The surface covered by this nanobody lay on a nucleotidyltransferase domain-containing protein from Burkholderiaceae, where a loop runs into a helix, with a strand and another helix close by. Every structure and every verdict on binding below came from computation, and none from experiment.

Target sequence: MLKTFGFSEILHDALTPLASEIRLAFVYGSVAQNRDHAGSDVDLMIISDTLTYGQIMAALQPAEQALARPIQVTHYTIKEFLERKQQKHHFIAEVLHHPKLMIIGTEDDIDHTR

Starting nanobody: QVQLAETGGGLVQPGGARTLSCAASESVSSFYAMGWYRQAPGKPRELVAEIRKSGKITYGDSLKGRFTISRDNAANTVNLQMNNLAPEDTALYYCNAQKRREDIQTGYWGQGTQVTVSS

The predicted pose of the binder on its target:
Amino acid sequence: MLKTFGFSEILHDALTPLASEIRLAFVYGSVAQNRDHAGSDVDLMIISDTLTYGQIMAALQPAEQALARPIQVTHYTIKEFLERKQQKHHFIAEVLHHPKLMIIGTEDDIDHTR
Amino acid sequence: QVQLAETGGGLVQPGGARTLSCAASESVSSFYAMGWYRQAPGKPRELVAEIRKSGKITYGDSLKGRFTISRDNAANTVNLQMNNLAPEDTALYYCNAQKRREDIQTGYWGQGTQVTVSS
Repeated sequence: MLKTFGFSEILHDALTPLASEIRLAFVYGSVAQNRDHAGSDVDLMIISDTLTYGQIMAALQPAEQALARPIQVTHYTIKEFLERKQQKHHFIAEVLHHPKLMIIGTEDDIDHTR
Repeated sequence: QVQLAETGGGLVQPGGARTLSCAASESVSSFYAMGWYRQAPGKPRELVAEIRKSGKITYGDSLKGRFTISRDNAANTVNLQMNNLAPEDTALYYCNAQKRREDIQTGYWGQGTQVTVSS
């Protein structure tokens, strides 16, 4: 099998042109937990104050092709992300409780996002 | 469920102008955002212009003020006025619409309209 399993490399390469505008990018859900199957969506969270959802989806088109999987993006501004964290919003609490594959930024950055 | 139809593409001489129009199956004022993207062969799809429901407009970095996006509620279209076209503007131009309900985002794309700039 010549296929690599480097989701982080493929996603990072696709996001590189936008990287200076991304505060955090990470994979969550079944892929990050090693419970995915070949048809599973790749769940990706992007934190950015300046990018739109459309810009992010456009940049990820080559990654969707290379992975042969849909990428489902959840996009928040920094303020939106912090509000959900502080409020223990059910979705964010679940995402943060489980393993994540960091693409841009680190796990420490999640804890110290201000 | 959302359908987007682009019109206005075609062959244009360098320095020319063209208006692209995107018709939507729902009210254009009801979307969180609508916009235009373009993709040249072998290149990634890039933002040209986006207009949010609030009226906030974002333009792609490479356009240098040559393009204007507008929303026409009466015609139910989002339009892209392109001026002073150059060969580097040759691309397939896509309409995009975005819904956002609480934290759930959904994006829709049209099939695209070709703009070709050549002498």

Residues are numbered sequentially along each chain, not by an antibody scheme. At the start, the binder's framework residues Y37 and L47 rested on the target helix around Q55. E50 of CDR2 hydrogen-bonded to target T52, while in CDR3, Q98 lay against target Y53 and R100 formed a salt bridge with target E80.

## Round 1: position 106

T106->I replaced a CDR3 threonine that only grazed target Y53. The variant was more likely to bind, by the model, and became the incumbent, the best design so far.

The isoleucine made equally light contact, but the pose shifted. Binder R45 reached target Q61, binder D103 met target F91, and the backbone of binder Q105 hydrogen-bonded to target Y53, while binder Y37 lost its packing against target Q55. The gain probably reflected this repositioning more than any hydrophobic contact at 106.

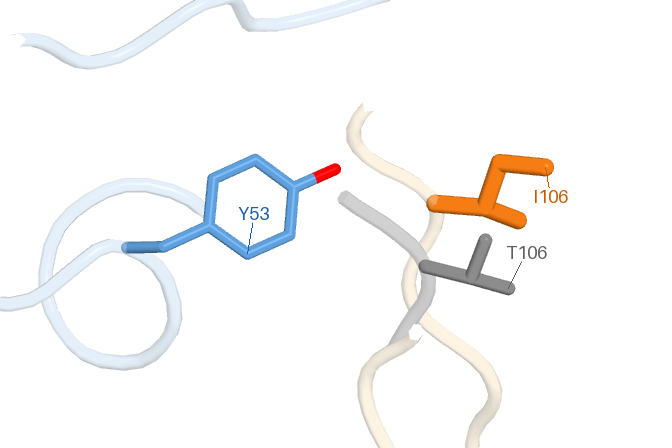
T106->I beside target Y53, with the old side chain in gray, the new one in orange and the target in blue. Each close-up shows one of several predicted models, with close polar atoms joined by dashes; only those that persist from model to model count as bonds in the text.

## Round 2: positions 98 and 103

Q98->Y/D103->M changed two CDR3 residues. Q98 lay against target Y53, while D103 hydrogen-bonded to target Y76, formed a salt bridge with R84 and leaned on F91. The pair was predicted to diminish binding sharply and was dropped.

The variant could not be placed reliably on the target. Methionine cannot replace the aspartate's charge pairing, and tyrosine may have crowded position 98, but the effects were not separated.

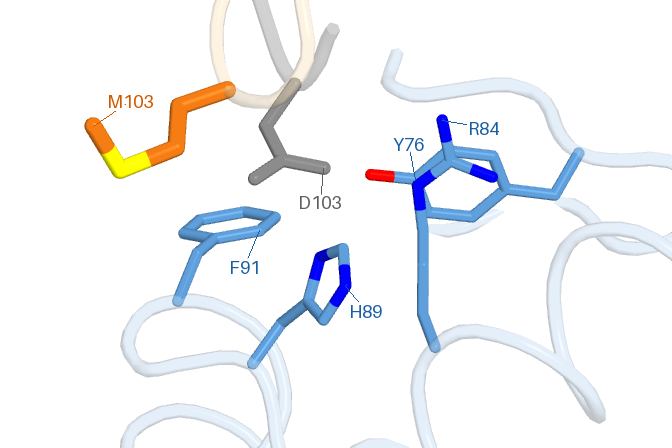
D103->M with target Y76, R84, H89 and F91.

## Round 3: position 105

Q105->H altered a CDR3 glutamine that nestled against target Y53, T74 and H75, hydrogen-bonding to the H75 backbone and, through its own backbone, to Y53. By the model, this design was far less likely to bind, so the incumbent stood.

No dependable pose emerged. A shorter, stiffer histidine may have been unable to reach the target strand as the flexible amide had.

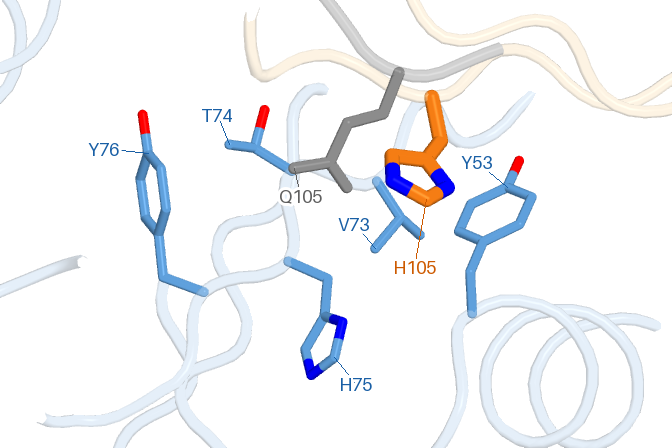
Q105->H with target Y53 and the strand from V73 to Y76.

## Round 4: positions 98 and 105

Q98->Y/Q105->L replaced both CDR3 glutamines that touched target Y53, the second of which also bonded to the target's H75 backbone. These substitutions were predicted to diminish binding greatly, and neither was kept.

The binder's placement was uncertain. Leucine has no side-chain group for hydrogen bonding, which may have mattered, though the tyrosine shared with round 2 could also have been responsible.

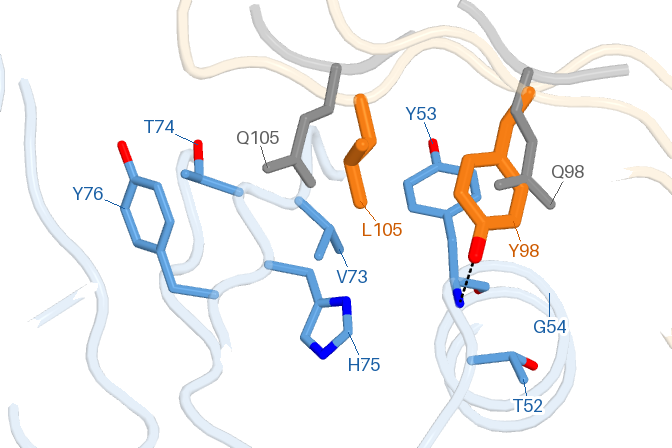
Q98->Y/Q105->L with target T52 to G54 and V73 to Y76.

## Round 5: positions 50 and 103

E50->T/D103->S exchanged two acids for small hydroxyl residues. CDR2's E50 by then only brushed target T52, whereas CDR3's D103 engaged target Y76, R84 and F91. The model rated the result much less likely to bind than the incumbent, which stayed.

There was no trustworthy pose to inspect. Losing the salt bridge to target R84 seemed the likelier cause, given how little E50 touched.

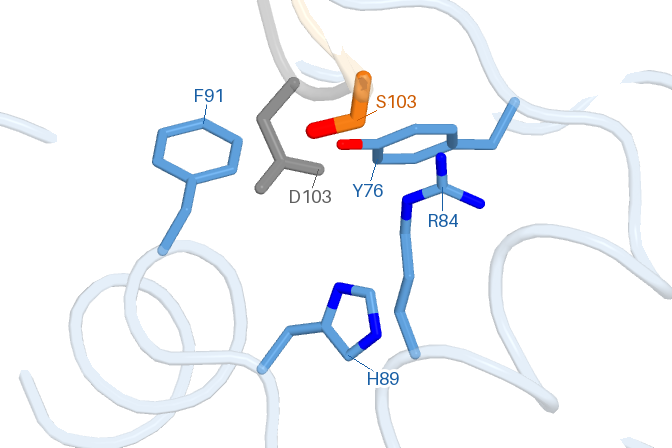
D103->S laid onto the earlier pose, with target Y76, R84, H89 and F91.

## Round 6: positions 99 and 106

K99->V/I106->T removed a CDR3 lysine with no lasting target contact and restored threonine where I106 skimmed target Y53. The combination was predicted to diminish binding severely and was discarded.

The complex had no well-defined arrangement. Undoing round 1 may have contributed, as might an effect of valine on loop shape, but direct contacts did not explain so large a loss.

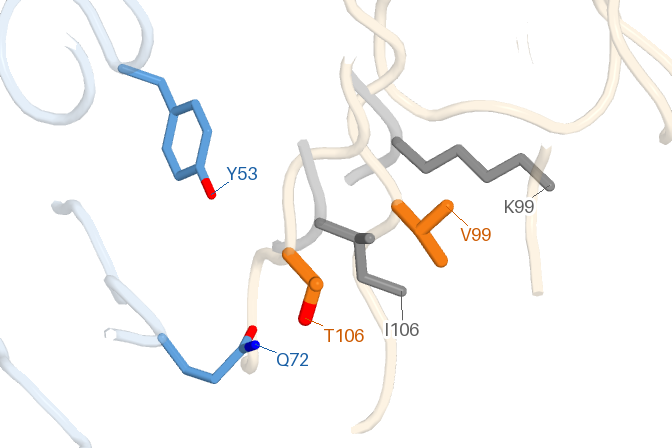
K99->V/I106->T with target Y53 and Q72.

## Round 7: positions 101 and 106

R101->Y/I106->S replaced a CDR3 arginine that had no consistent partner on the target, along with the isoleucine at the edge of target Y53. Together they were predicted to boost binding, and both entered the incumbent.

Binder Y101 found no regular contact either, and S106 still only grazed target Y53, so the contacts left the gain unexplained. A large hydrophobic residue was evidently unnecessary at 106, at least alongside Y101.

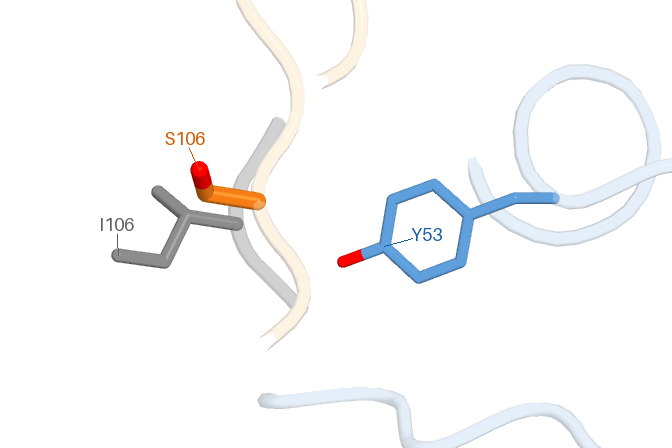
I106->S next to target Y53.

## Round 8: position 103

D103->G removed a CDR3 side chain that hydrogen-bonded to target Y76 and H89, paired with R84 and rested on F91. The design became far less likely to bind, by the model, and the aspartate stayed.

No reliable pose was found. This lone substitution suggested that the incumbent depended on the aspartate's polar network, although glycine could also have made the loop too flexible.

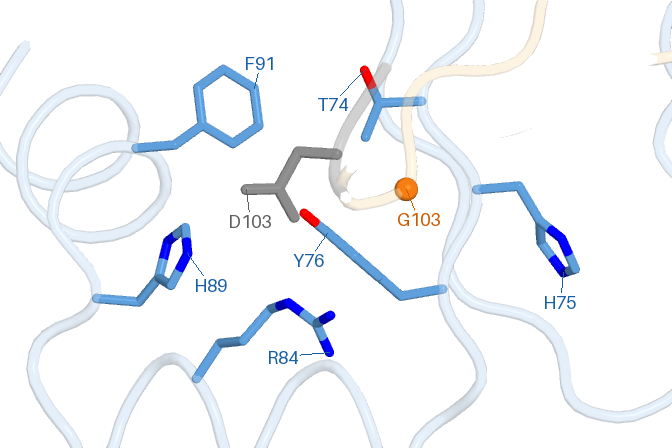
D103->G with target T74 to Y76, R84, H89 and F91.

## Round 9: positions 100 and 102

R100->K/E102->S changed the CDR3 arginine paired with target E80 and a glutamate in marginal contact with target R84. They were predicted to diminish binding markedly, leaving the incumbent in place.

The lysine scarcely reached target E80, the serine held no contact, and binder Q105 lost its packing against target T74 and H75. Positive charge alone may not have replaced arginine's reach and broad guanidinium group, though the serine's share was unknown.

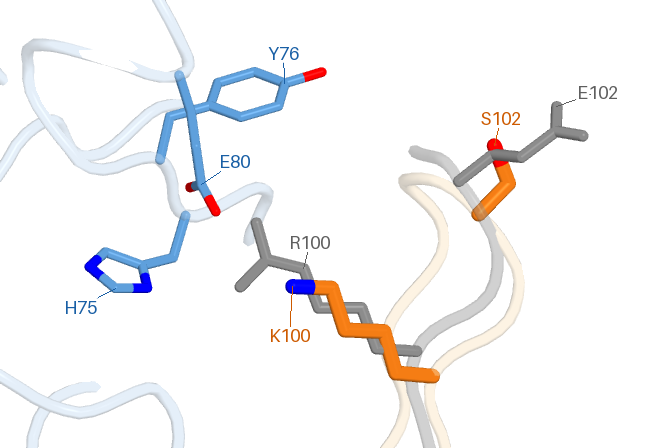
R100->K/E102->S with target H75, Y76 and E80.

## Round 10: positions 100 and 103

R100->G/D103->N altered the CDR3 partners of target E80 and R84, respectively. By the model, the variant was much less likely to bind, and it went no further.

Its position on the target was unresolved. Asparagine keeps aspartate's size without its charge, and glycine has no side chain, so the loss of the salt bridges was a plausible cause.

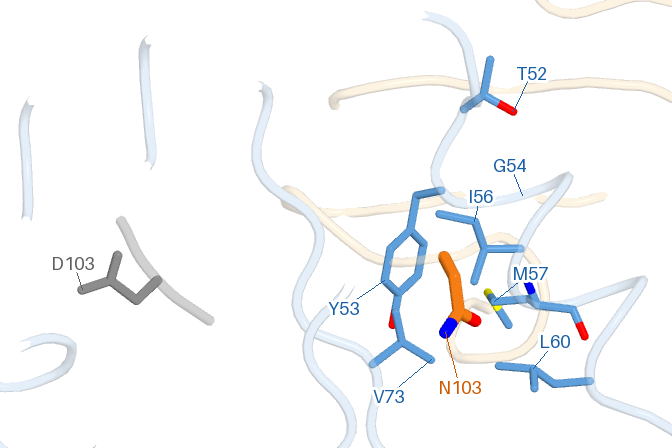
D103->N laid onto the earlier pose, with target residues including T52, Y53, M57 and V73.

## Round 11: positions 98 and 104

Q98->E/I104->K put opposite charges into CDR3, where Q98 lay on target Y53 and I104 had no persistent contact. The pair was predicted to boost binding and gave a new incumbent.

In a shifted pose, E98 stayed against target Y53 and hydrogen-bonded to its backbone and to target H75, while K104 just reached target Y76. Binder A33 met target T52, and binder Q39 and the R45 backbone bonded to target Q61. Binder R45 left target A58, and binder D103 gave up its bonds to target Y76 and R84, so those were dispensable in this pose. A carboxylate suits the exposed backbone amides at the start of a helix, where target Y53 sits, but the glutamate's contribution was not isolated here.

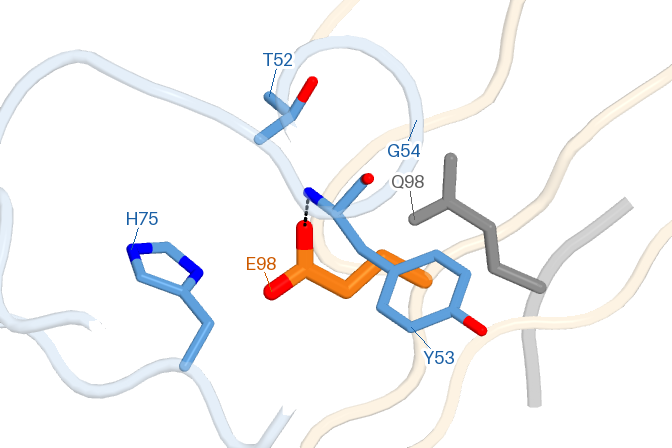
Q98->E with target T52, Y53, G54 and H75.

## Round 12: position 105

Q105->Y replaced a CDR3 glutamine that now only rested against target H75. The model judged this design more likely to bind, and the tyrosine was carried forward.

The new side chain settled on target Q72, while binder Y32 gained contact with target H75 and binder E98 with target T52. The earlier shift had probably freed position 105 from its hydrogen-bonding role, which would explain why a ring suited it here when histidine had not in round 3.

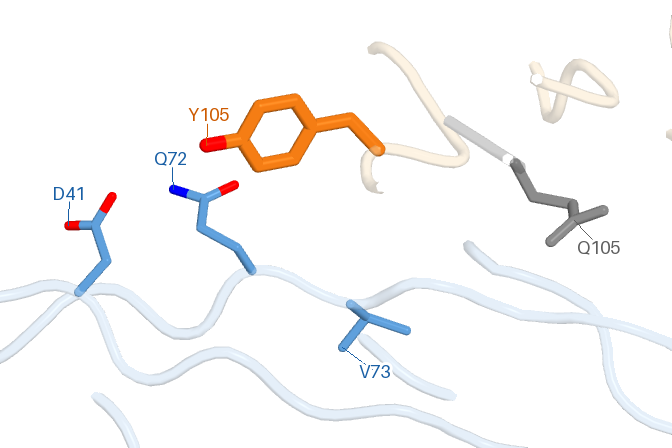
Q105->Y with target D41, Q72 and V73, the old binder laid onto the new pose.

## Round 13: position 52

R52->T shortened a CDR2 arginine that hydrogen-bonded to the backbone of target T50. The substitution was predicted to diminish binding steeply and was rejected.

The binder no longer took up a clear pose. Threonine was probably too short to reach the target loop, suggesting that this contact helped hold the binder in position.

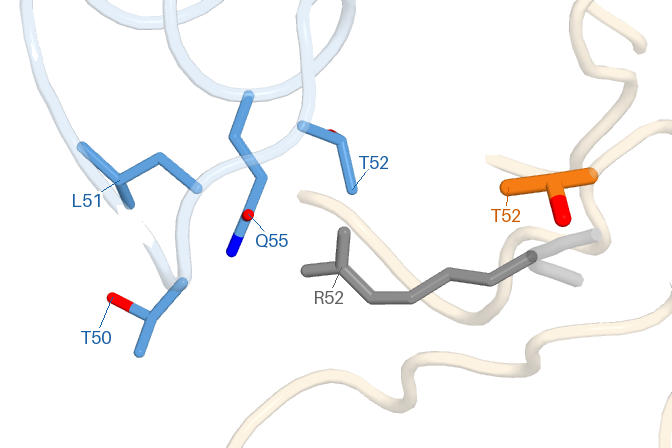
Binder R52->T with target T50, L51, T52 and Q55.

## Round 14: position 98

E98->L put a hydrophobic residue in place of the CDR3 glutamate that sat among target T52, Y53 and H75, bonding to H75 and the Y53 backbone. This made the design far less likely to bind, by the model, and E98 was retained.

No convincing placement remained. Leucine offers similar bulk without the hydrogen bonds, so the site appeared to need a polar acceptor as well as packing.

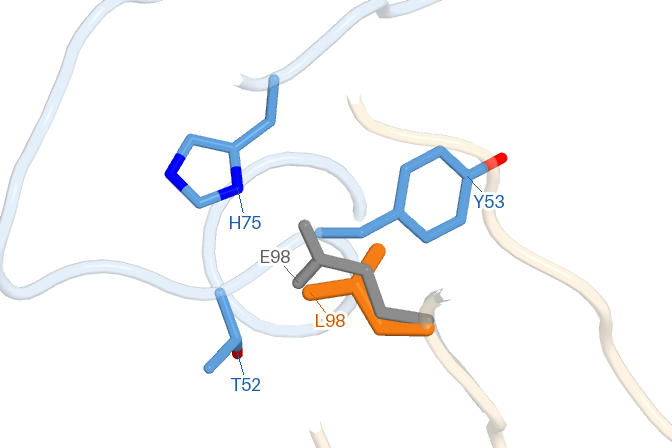
E98->L laid onto the earlier pose, with target T52, Y53 and H75.

## Round 15: positions 104 and 106

K104->P/S106->T changed CDR3 along the target strand. In the incumbent, K104 formed a salt bridge with target D43, bonded through its backbone to T74 and lay on F91. S106 touched target Y53, paired backbone to backbone with V73 and bonded to the H75 backbone. The substitutions were predicted to diminish binding and were not adopted.

Proline merely rested on target T74, and threonine hardly touched target Y53. Binder Y32 and R100 lost packing against target H75 and E80, respectively. Binder D103 regained its bonds to target Y76 and R84, and binder Y105 met target Y76, but these did not compensate. Proline lacks both the charge and a backbone NH, and threonine's extra methyl may have fitted poorly, so either could have loosened the strand contacts.

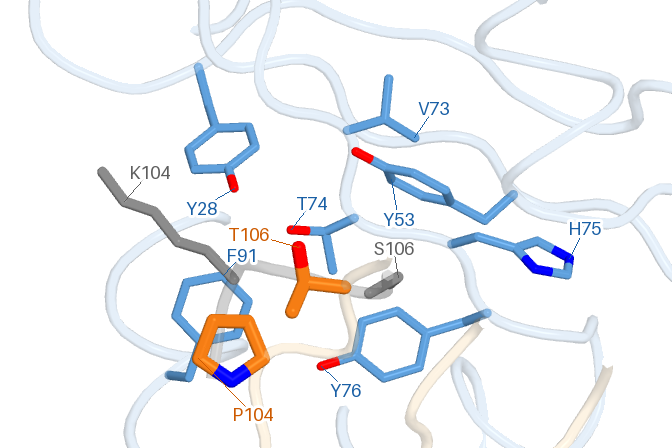
K104->P/S106->T with target Y28, Y53, V73 to Y76 and F91.

## Round 16: position 105

Y105->D swapped the CDR3 ring lying on target Q72 for a short acid. The model found the variant far less likely to bind, and the incumbent was unchanged.

Its pose could not be established. Aspartate offers little surface for packing and may also have been repelled by nearby target D41.

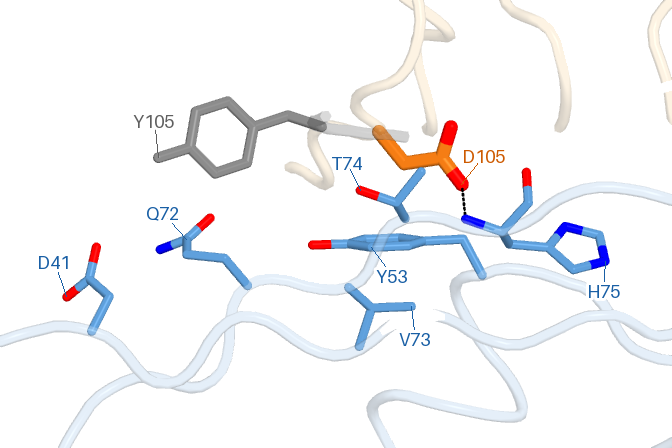
Y105->D with target D41, Y53 and Q72 to H75.

## The resulting design

The best design came from round 12 and carried Q98->E/R101->Y/I104->K/Q105->Y/T106->S. By the model, it was far more likely to bind than the starting nanobody, and its interface was predicted with confidence.

Final sequence: QVQLAETGGGLVQPGGARTLSCAASESVSSFYAMGWYRQAPGKPRELVAEIRKSGKITYGDSLKGRFTISRDNAANTVNLQMNNLAPEDTALYYCNAEKRYEDKYSGYWGQGTQVTVSS

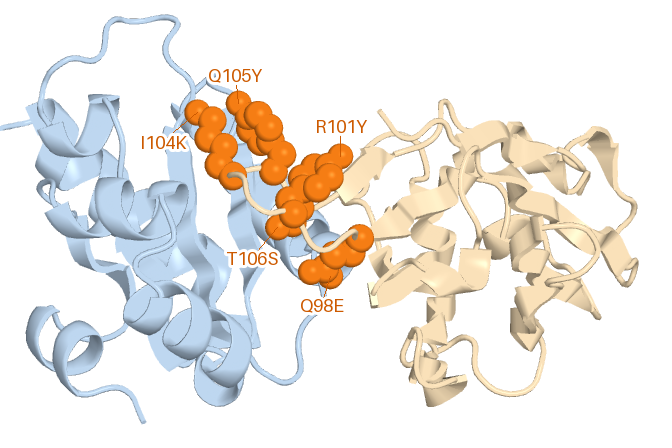
The whole final complex, with the target in pale blue, the binder in pale orange and side chains that differ from the start as orange spheres.

## What the target wants

The predictions favored a CDR3 that hydrogen-bonded to the target's exposed backbone and matched its charges. That meant glutamate at 98 for target Y53 and H75, arginine at 100 for target E80, and tyrosine at 105 against target Q72. Lysine at 104 for target D43 and a small serine at 106 beside the strand completed the fit, though neither was tested alone. Outside CDR3, the long binder R52 reached the target T50 backbone, while framework Y37, L47 and W109, never varied, covered the target helix around G54 and Q55.

The predictions disfavored leucine at binder position 98, aspartate at 105 and a short side chain at 52, as well as the pairs that replaced R100 or put proline at 104. Binder D103 and Q105 resisted replacement in the earlier pose, yet after the shift D103 lost its bonds and Q105 was bettered, so each preference is best read together with the pose in which it arose.